Mutating a nanobody against a polyketide synthase carrier domain

The target is the carrier domain of highly reducing polyketide synthase 40 from Fusarium mangiferae.

Target sequence: DAAKIVSAAIVQKLCKALSSSERDIDVSKPLHSYGVDSLVAVELRAWFMKEVGSDVAVFDIMSGQSLEELAELAAKRS

Starting nanobody (both chains are numbered sequentially): QVQLVESGGGLVQAGGSLRLSCAASGFTFPILSTHWYRQAPGKEREWVAAIYSVGGRIHYADSVKGRFTISRDNAKNTVYLQMNSLKPEDTAVYYCNVYEALDEDIIVPYWGQGTQVTVSA

This is the structural model for those sequences.
């Protein structure tokens, strides 16, 4: 479904931004567990708007949601 | 004036317990989240645990899950990290990190000075 597609895209974006393997990304964990700070969160916000067409605020990205939950939110707002 | 005051660190034998505190004051806007990080000599800083204001979410690093408990006392504006079953590899300076939400797109980090935790074999 749409949320699964968005989740996969987030994983790929994180791997590029953090120079990490996709195997190291657990979609049930929050972004902070991968070193996403407010600067990276701003980058992700821009990425969501441009690549997903979704208006996801920095607050949403940093609210401790799992990647799965964030993907659901982003899909809903696309 | 924003202040984060960490306390509760010390020397403890393996298997022991410590409770760290992070007392926050001087914030004008809502606190989005409070995190604990730790840094051992010669290693990169490692995220340990977080507690969030939205939904009361709590997360732990795999290395501490089941041994550490994060909690918040809203009346004292203080976040705690209860550390049980401590191991020598838990030895580090522990830092409190708070995010203040000025608006939905401006989230500002603050860091405490750190408190030393030393776990002897």
């Amino acid at each position: 479904d749409a949320a699964k597609i968005v989740s996969a895209a987030i994983v790929q974006k994180l791997c590029k931004a953090l120079s990490s393997s996709e195997r190291d990304i657990d979609v049930s964990k929050p972004l902070h567990s991968y070193g996403v700070d407010s600067l990276v969160a701003v980058e992700l916000r821009a990425w969501f708007m441009k690549e997903v067409g979704s208006d996801v605020a920095v607050f949403d990205i940093m609210s401790g949601q799992s990647l799965e939950e964030l993907a659901e939110l982003a899909a809903k707002r696309s | 004036q924003v202040q984060l005051v960490e306390s509760g660190g010390g020397l403890v034998q393996a298997g022991g317990s410590l409770r760290l505190s992070c007392a926050a004051s001087g914030f004008t806007f809502p606190i989005l989240s409070t995190h604990w990080y730790r840094q051992a000599p010669g290693k990169e800083r490692e995220w340990v645990a977080a507690i969030y204001s939205v939904g009361g979410r709590i997360h732990y690093a795999d290395s501490v899950k089941g041994r550490f408990t994060i909690s918040r006392d809203n009346a004292k504006n203080t976040v705690y990290l209860q550390m049980n079953s401590l191991k020598p590899e838990d030895t580090a300076v522990y830092y409190c990190n708070v995010y203040e939400a000025l608006d939905e797109d401006i989230i500002v980090p603050y860091w405490g000075q750190g408190t030393q935790v030393t776990v002897s074999a």

All structures and mutation effects here are computed, not measured by experiment.

Step 1. The starting nanobody, our first reference, receives L32V/E104I/D105Y. In CDR1, Leu32 touches target Phe59, Met62 and Ser63. In CDR3, Glu104 pairs backbone to backbone with target Val58 and Phe59, while Asp105 salt-bridges target Arg45 and hydrogen-bonds to the Val58 backbone. The combination is predicted to destabilize the complex severely. No reliable pose emerges, possibly because tyrosine cannot reproduce the aspartate's short polar links.

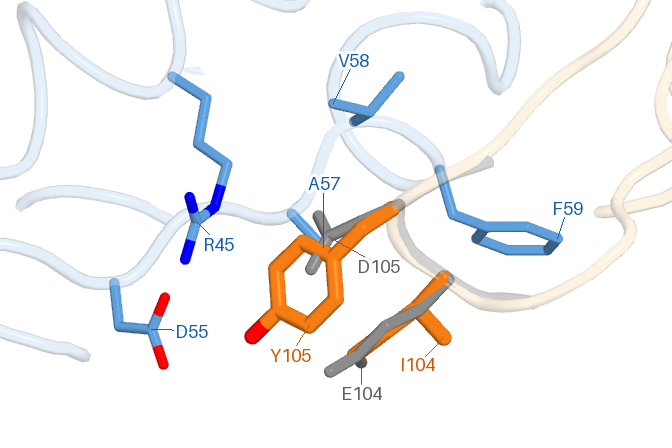
E104I and D105Y near target Arg45, Val58 and Phe59, with old side chains gray, new ones orange and target residues blue. Each close-up shows one of several predicted models, with close polar atoms joined by dashes; only those that persist from model to model count as bonds in the text.

Step 2. E104N/D105W/I107F changes the same CDR3 acids along with Ile107, which rests against target Val58, Phe59 and Met62. This variant underperforms badly in silico. Its placement is uncertain, so it is only a guess that two large aromatics crowd the loop.

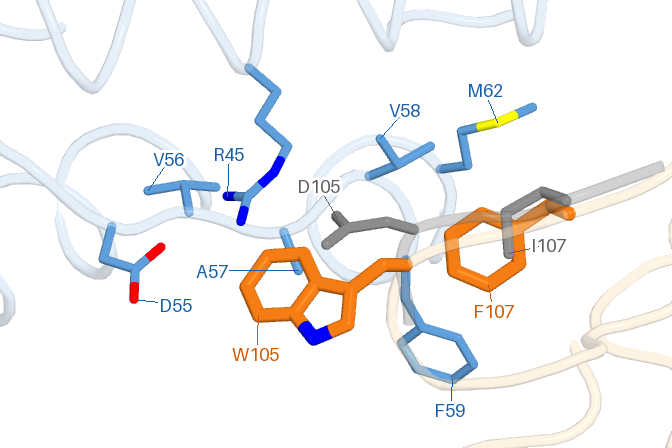
I107F and D105W overlaid on the reference pose, beside target Arg45, Val58, Phe59 and Met62.

Step 3. H35Y/D105L/I107Y replaces CDR1's His35, which touches target His32, plus the Asp105 salt bridge and the nonpolar Ile107 in CDR3. The modelled interaction gets much weaker, with no dependable geometry. Every variant so far removes binder Asp105, making it a suspect, though never in isolation.

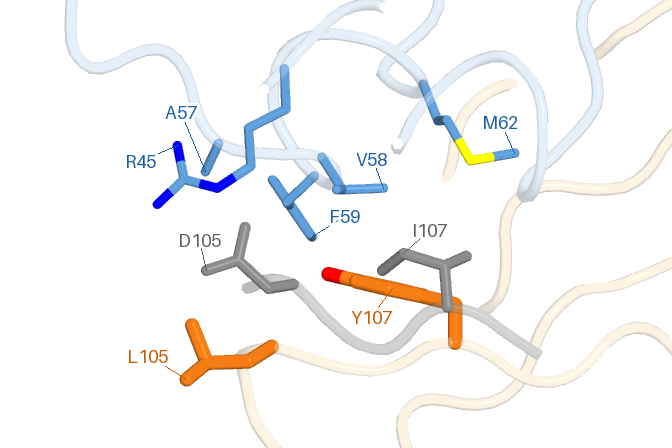
I107Y and D105L overlaid on the reference pose, near target Arg45, Val58 and Met62.

Step 4. H59K/Y99E/A101L alters CDR2's His59, which touches target Pro30 and hydrogen-bonds to the Gly64 backbone, and CDR3's Tyr99 and Ala101, which touch target Met62 and Phe59 respectively. The set is predicted to improve binding and becomes the reference. Binder Glu99 and His35 now hydrogen-bond to target His32, and framework Trp47 gains contact with target Pro30 and His32. Lys59 stays on target Pro30 and Leu101 on target Phe59. A carboxylate partner for the histidine and more hydrocarbon against the phenyl ring plausibly outweigh the losses, which include the Gly64 bond and binder Arg57's salt bridge to target Glu69.

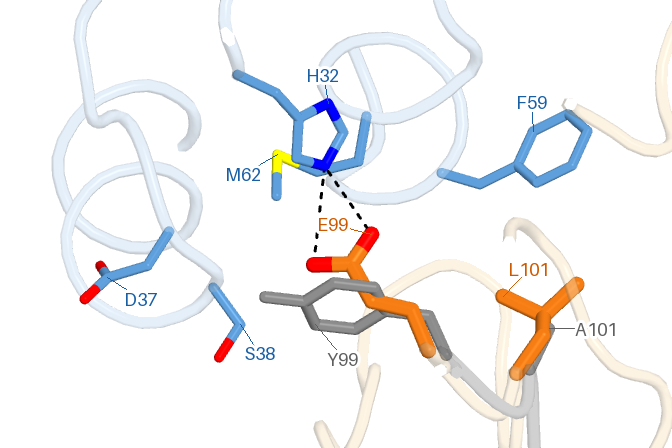
Y99E and A101L with target His32, Phe59 and Met62.

Step 5. E99L/E104R swaps the new partner of target His32 and the glutamate lying against target Ala57. Binding is predicted to weaken sharply. Leu99 only grazes His32, and binder His35 loses its hydrogen bond too. Arg104 keeps the backbone pairing and salt-bridges target Asp55, but sits near target Arg77. Either the lost hydrogen bonds or charge repulsion could be responsible.

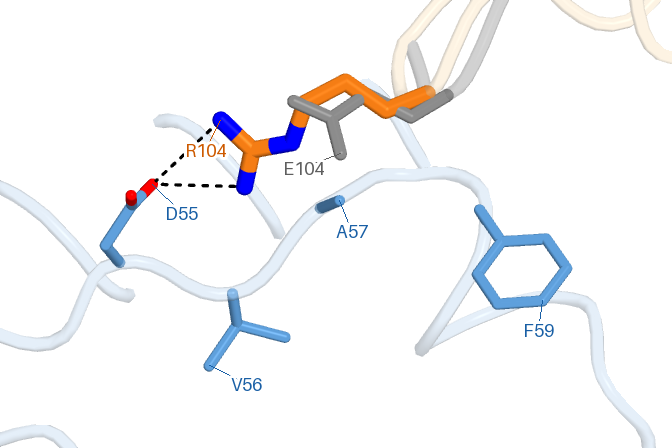
E104R beside target Asp55, Ala57 and Phe59.

Step 6. In R57H/D105L/P109T, the outgoing Arg57 hydrogen-bonds to the target's Ser63 backbone, Asp105 pairs with target Arg45, and CDR3's Pro109 just brushes target Ser38. The mutations are predicted to impair binding heavily, and no clear pose results. Leucine may leave Arg45 without a polar partner.

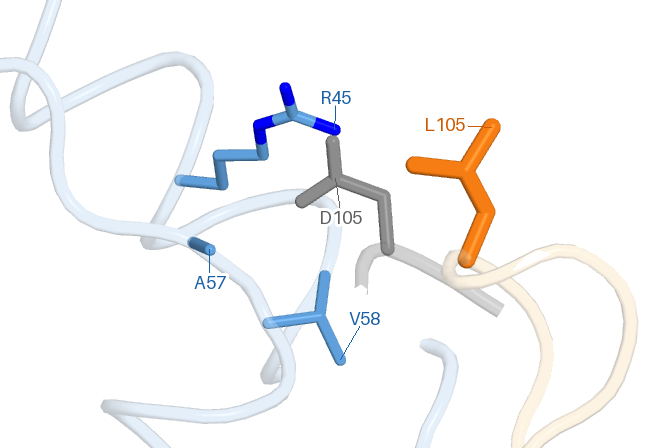
D105L with target Arg45, Ala57 and Val58.

Step 7. R57Q/I107Y/P109D revisits binder Arg57 and Pro109 and changes Ile107, here touching target Val58 and Met62. In silico it underperforms by a wide margin. No trustworthy complex forms even with binder Asp105 intact; perhaps tyrosine is too bulky for that nonpolar spot, or the arginine's contacts are missed.

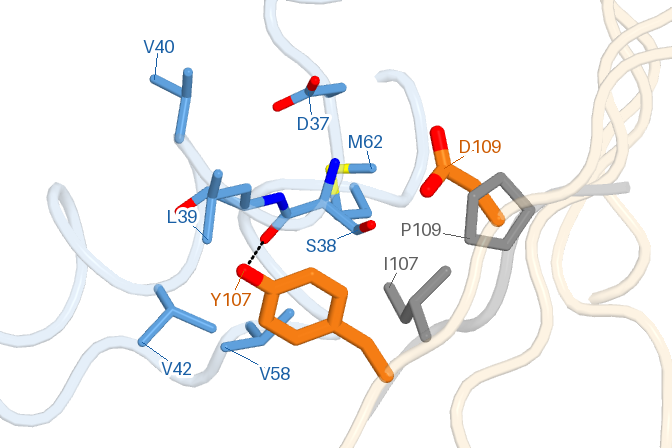
I107Y and P109D among target Asp37, Ser38, Val58 and Met62.

Step 8. G55E/E104R changes CDR2's Gly55, which has no consistent target contact, and Glu104, on target Ala57 and the Val58 and Phe59 backbone. The pair outperforms the reference in silico and replaces it. Glu55 makes no lasting contact, and Arg104 keeps the existing ones while approaching the like-charged target Arg77, so contacts don't explain the gain. With Arg104 tolerated here, E99L looks the likelier culprit in step 5.

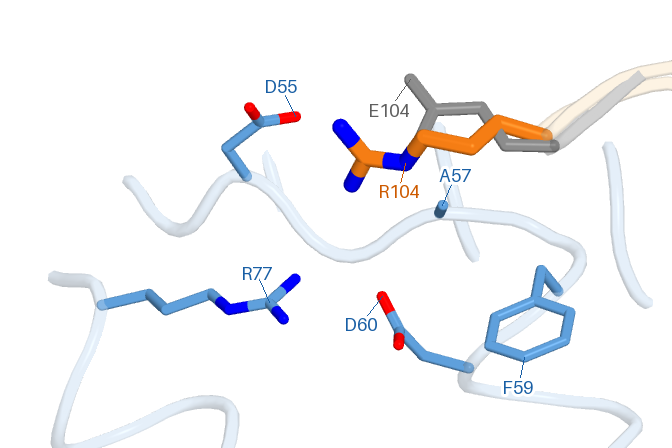
E104R with target Asp55, Ala57, Phe59, Asp60 and Arg77.

Step 9. L32M/T34I/D105N covers Leu32, against target Phe59 and Met62, Thr34, a CDR1 residue without stable contact, and Asp105, salt-bridged to target Arg45. The modelled interaction gets stronger, giving a new reference. Met32 also reaches target Ser63, whose side chain gains a hydrogen bond from binder Arg57, while Ile34 stays out of contact. Asn105 hydrogen-bonds to target Arg45 and the Val58 backbone and touches Ala57. This suggests that position 105 needs compact hydrogen bonding more than charge, though no single mutation can take the credit.

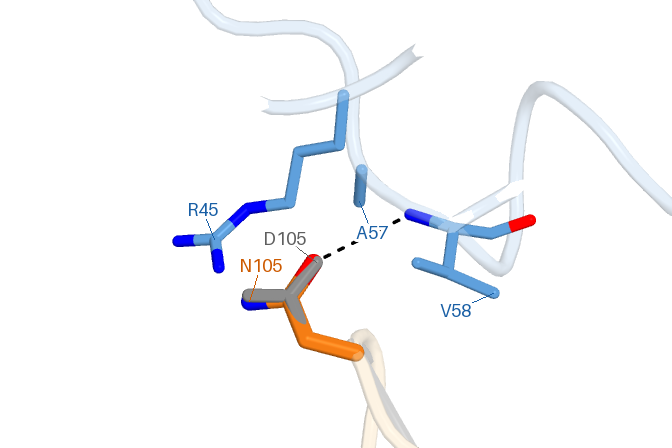
D105N next to target Arg45, Ala57 and Val58.

Step 10. M32L/E55G/E99D reverts Met32, on target Phe59, Met62 and Ser63, and the noncontacting Glu55, and shortens Glu99, the partner of target His32. It is predicted to destabilize the complex markedly. Leu32 touches the same residues, but Asp99 hardly reaches His32, and binder Arg57 loses its bond to the Ser63 side chain. Negative charge at 99 seems insufficient without glutamate's extra methylene.

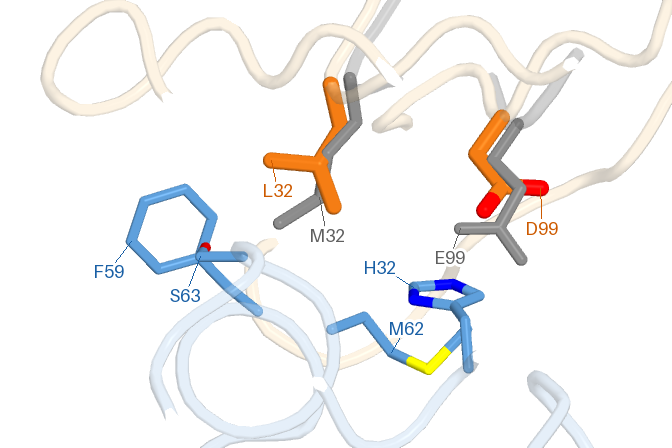
M32L and E99D with target His32, Phe59, Met62 and Ser63.

Step 11. M32L/E99L/N105D again changes binder Met32 and Glu99, now with Asn105, which hydrogen-bonds to target Arg45. Predicted binding weakens greatly. Asp105 regains its salt bridge and binder Arg104 forms one with target Asp55, but Leu99 cannot hydrogen-bond to target His32, and contacts around target Ser63 and Gln65 thin out. The added salt bridges apparently do not compensate.

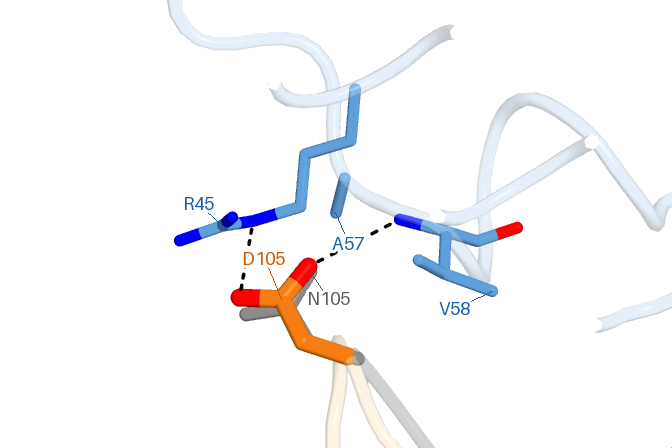
N105D facing target Arg45, Ala57 and Val58.

Step 12. Y52K/R57E/K59T falls entirely in CDR2. Tyr52 hydrogen-bonds to target His32 and lies against Ser63 and Gly64, Arg57 engages target Ser63 through Gln65, and Lys59 touches target Pro30. The modelled interaction gets far weaker and has no settled pose. Losing the ring while reversing a neighboring charge probably disrupts this side of the interface.

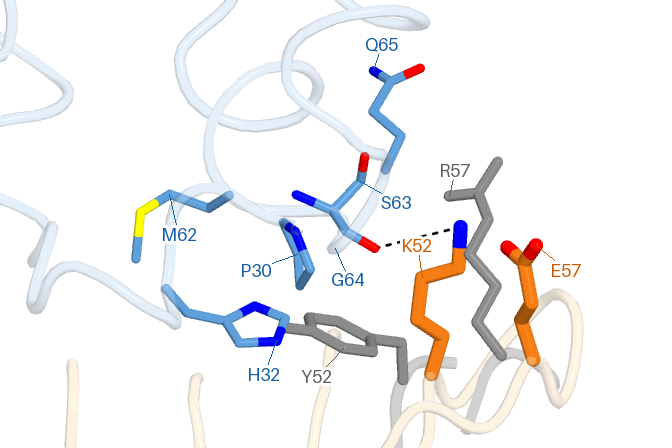
Y52K and R57E near target His32, Ser63, Gly64 and Gln65.

Step 13. Y52D/R57S puts short polar groups in place of the two binder residues covering target His32 and Ser63 through Gln65. This is predicted to impair binding severely. The complex cannot be placed reliably even with binder Lys59 retained, which points to Tyr52, Arg57 or both.

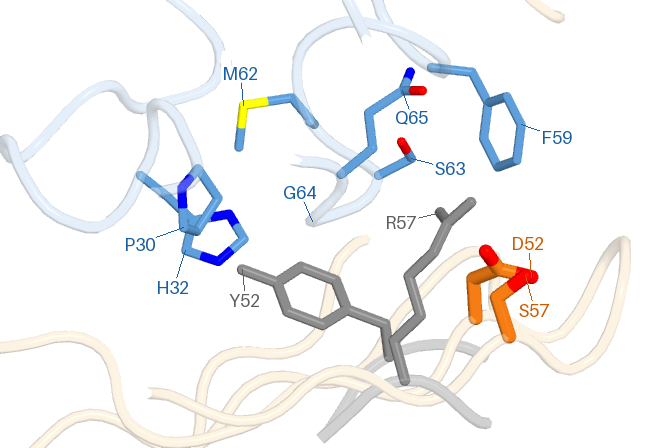
Y52D and R57S with target Pro30, His32, Ser63 and Gly64.

Step 14. Y52R/L101R brings positive charges to the sites of Tyr52, on target His32, and Leu101, on target Phe59. The variant underperforms heavily in silico and finds no convincing orientation. Keeping binder Arg57 is not enough, perhaps because burying charges in place of these side chains is costly.

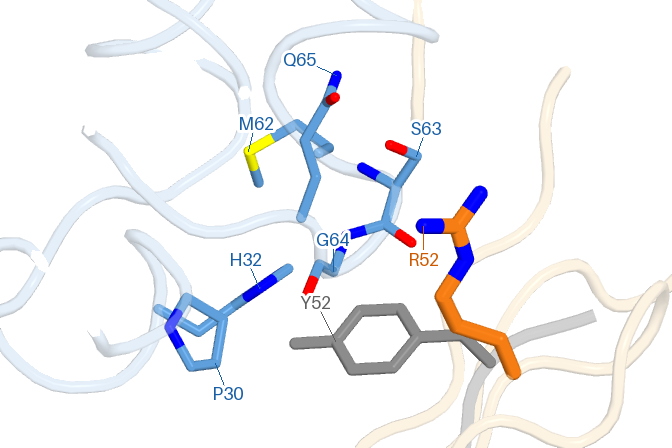
Y52R overlaid on the reference pose, near target His32, Ser63 and Gly64.

Step 15. Y52Q/V54A/L101F makes uncharged substitutions at those two sites and trims CDR2's Val54, which touches target Phe59 and Ser63. Together they are predicted to weaken binding drastically. With the pose unresolved, a poorer shape match around target Phe59 and His32 is only one possible explanation.

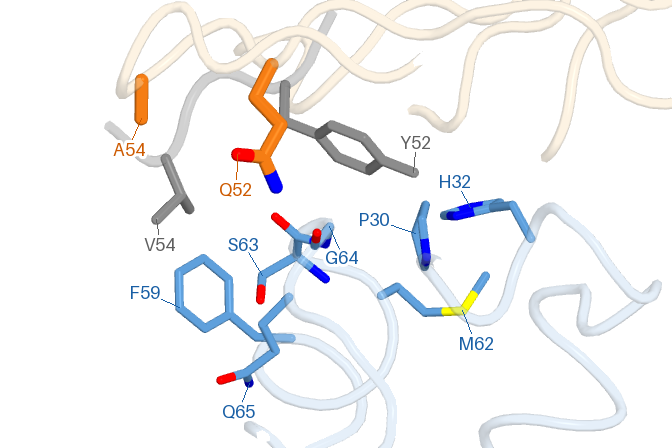
Y52Q and V54A overlaid on the reference pose, beside target His32, Phe59 and Ser63.

Step 16. Y52S/R57H/L101I shrinks the two CDR2 residues flanking target Gly64 and changes the branching of the leucine on target Phe59. The trio is predicted to destabilize the complex greatly, leaving no credible pose. Every Tyr52 replacement has fared this way, suggesting that its ring and hydroxyl matter, although other mutations always accompany it.

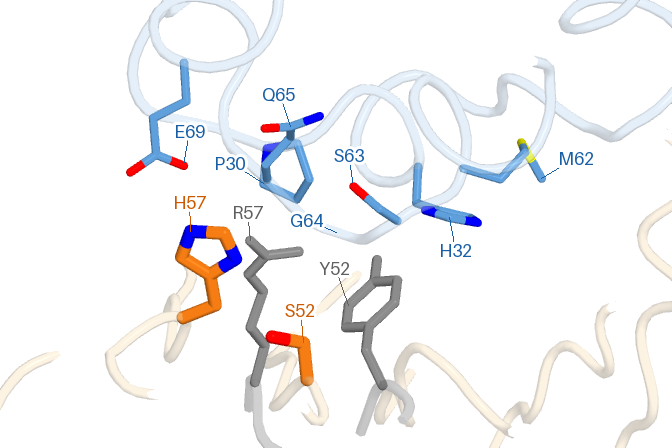
Y52S and R57H with target His32, Ser63, Gly64 and Glu69.

Step 17. M32L/H35E/N105D changes Met32, on target Phe59, Met62 and Ser63, His35, on target His32, and Asn105, on target Arg45. The modelled interaction gets much weaker. Asp105 restores its salt bridge, but Leu32 loses target Ser63, and binder Arg57 loses its bond to that side chain. Glu35 hydrogen-bonds to target His32 while binder Glu99 stops doing so, hinting that the two carboxylates compete.

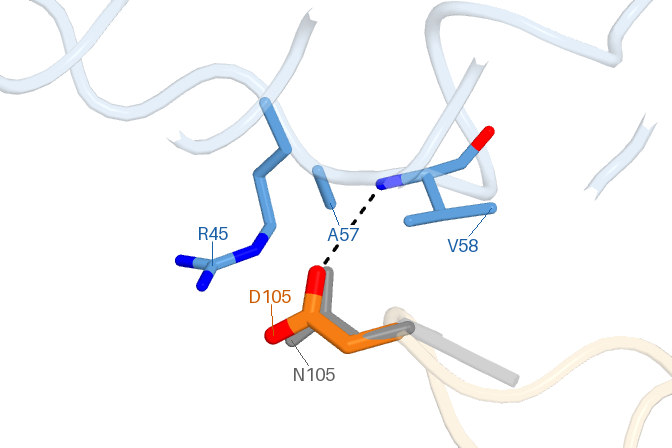
N105D alongside target Arg45, Ala57 and Val58.

The best design is the reference from step 9, which carries L32M/T34I/G55E/H59K/Y99E/A101L/E104R/D105N. It far outperforms the starting nanobody in silico, and its interface is confidently predicted.

Final sequence: QVQLVESGGGLVQAGGSLRLSCAASGFTFPIMSIHWYRQAPGKEREWVAAIYSVEGRIKYADSVKGRFTISRDNAKNTVYLQMNSLKPEDTAVYYCNVEELLDRNIIVPYWGQGTQVTVSA

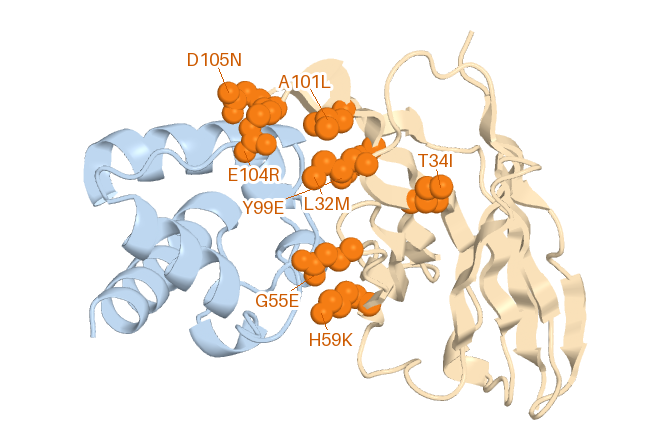
The final complex, with the target pale blue, the binder pale orange and side chains that differ from the start as orange spheres.

Around target His32, the predictions favor binder Tyr52 and Glu99 as hydrogen-bond partners, supported by His35 and Trp47. On the target's nonpolar Val58, Phe59 and Met62 patch, they favor nonaromatic hydrophobic side chains: binder Met32, Val54, Leu101 and Ile107. Binder Arg57 supplies a long hydrogen-bond donor for target Ser63. Position 105 suits a compact polar residue, asparagine in the best design, that links target Arg45 and the Val58 backbone. Position 104 pairs through its backbone and accepts glutamate or arginine, the latter salt-bridging target Asp60 in the final model.

The predictions argue against replacing binder Tyr52 or Arg57, shortening Glu99 or making it nonpolar, adding a competing acid at 35, and putting bulky hydrophobics at 105 or aromatics at 107. Since the mutations always come in groups, each of these preferences is an inference.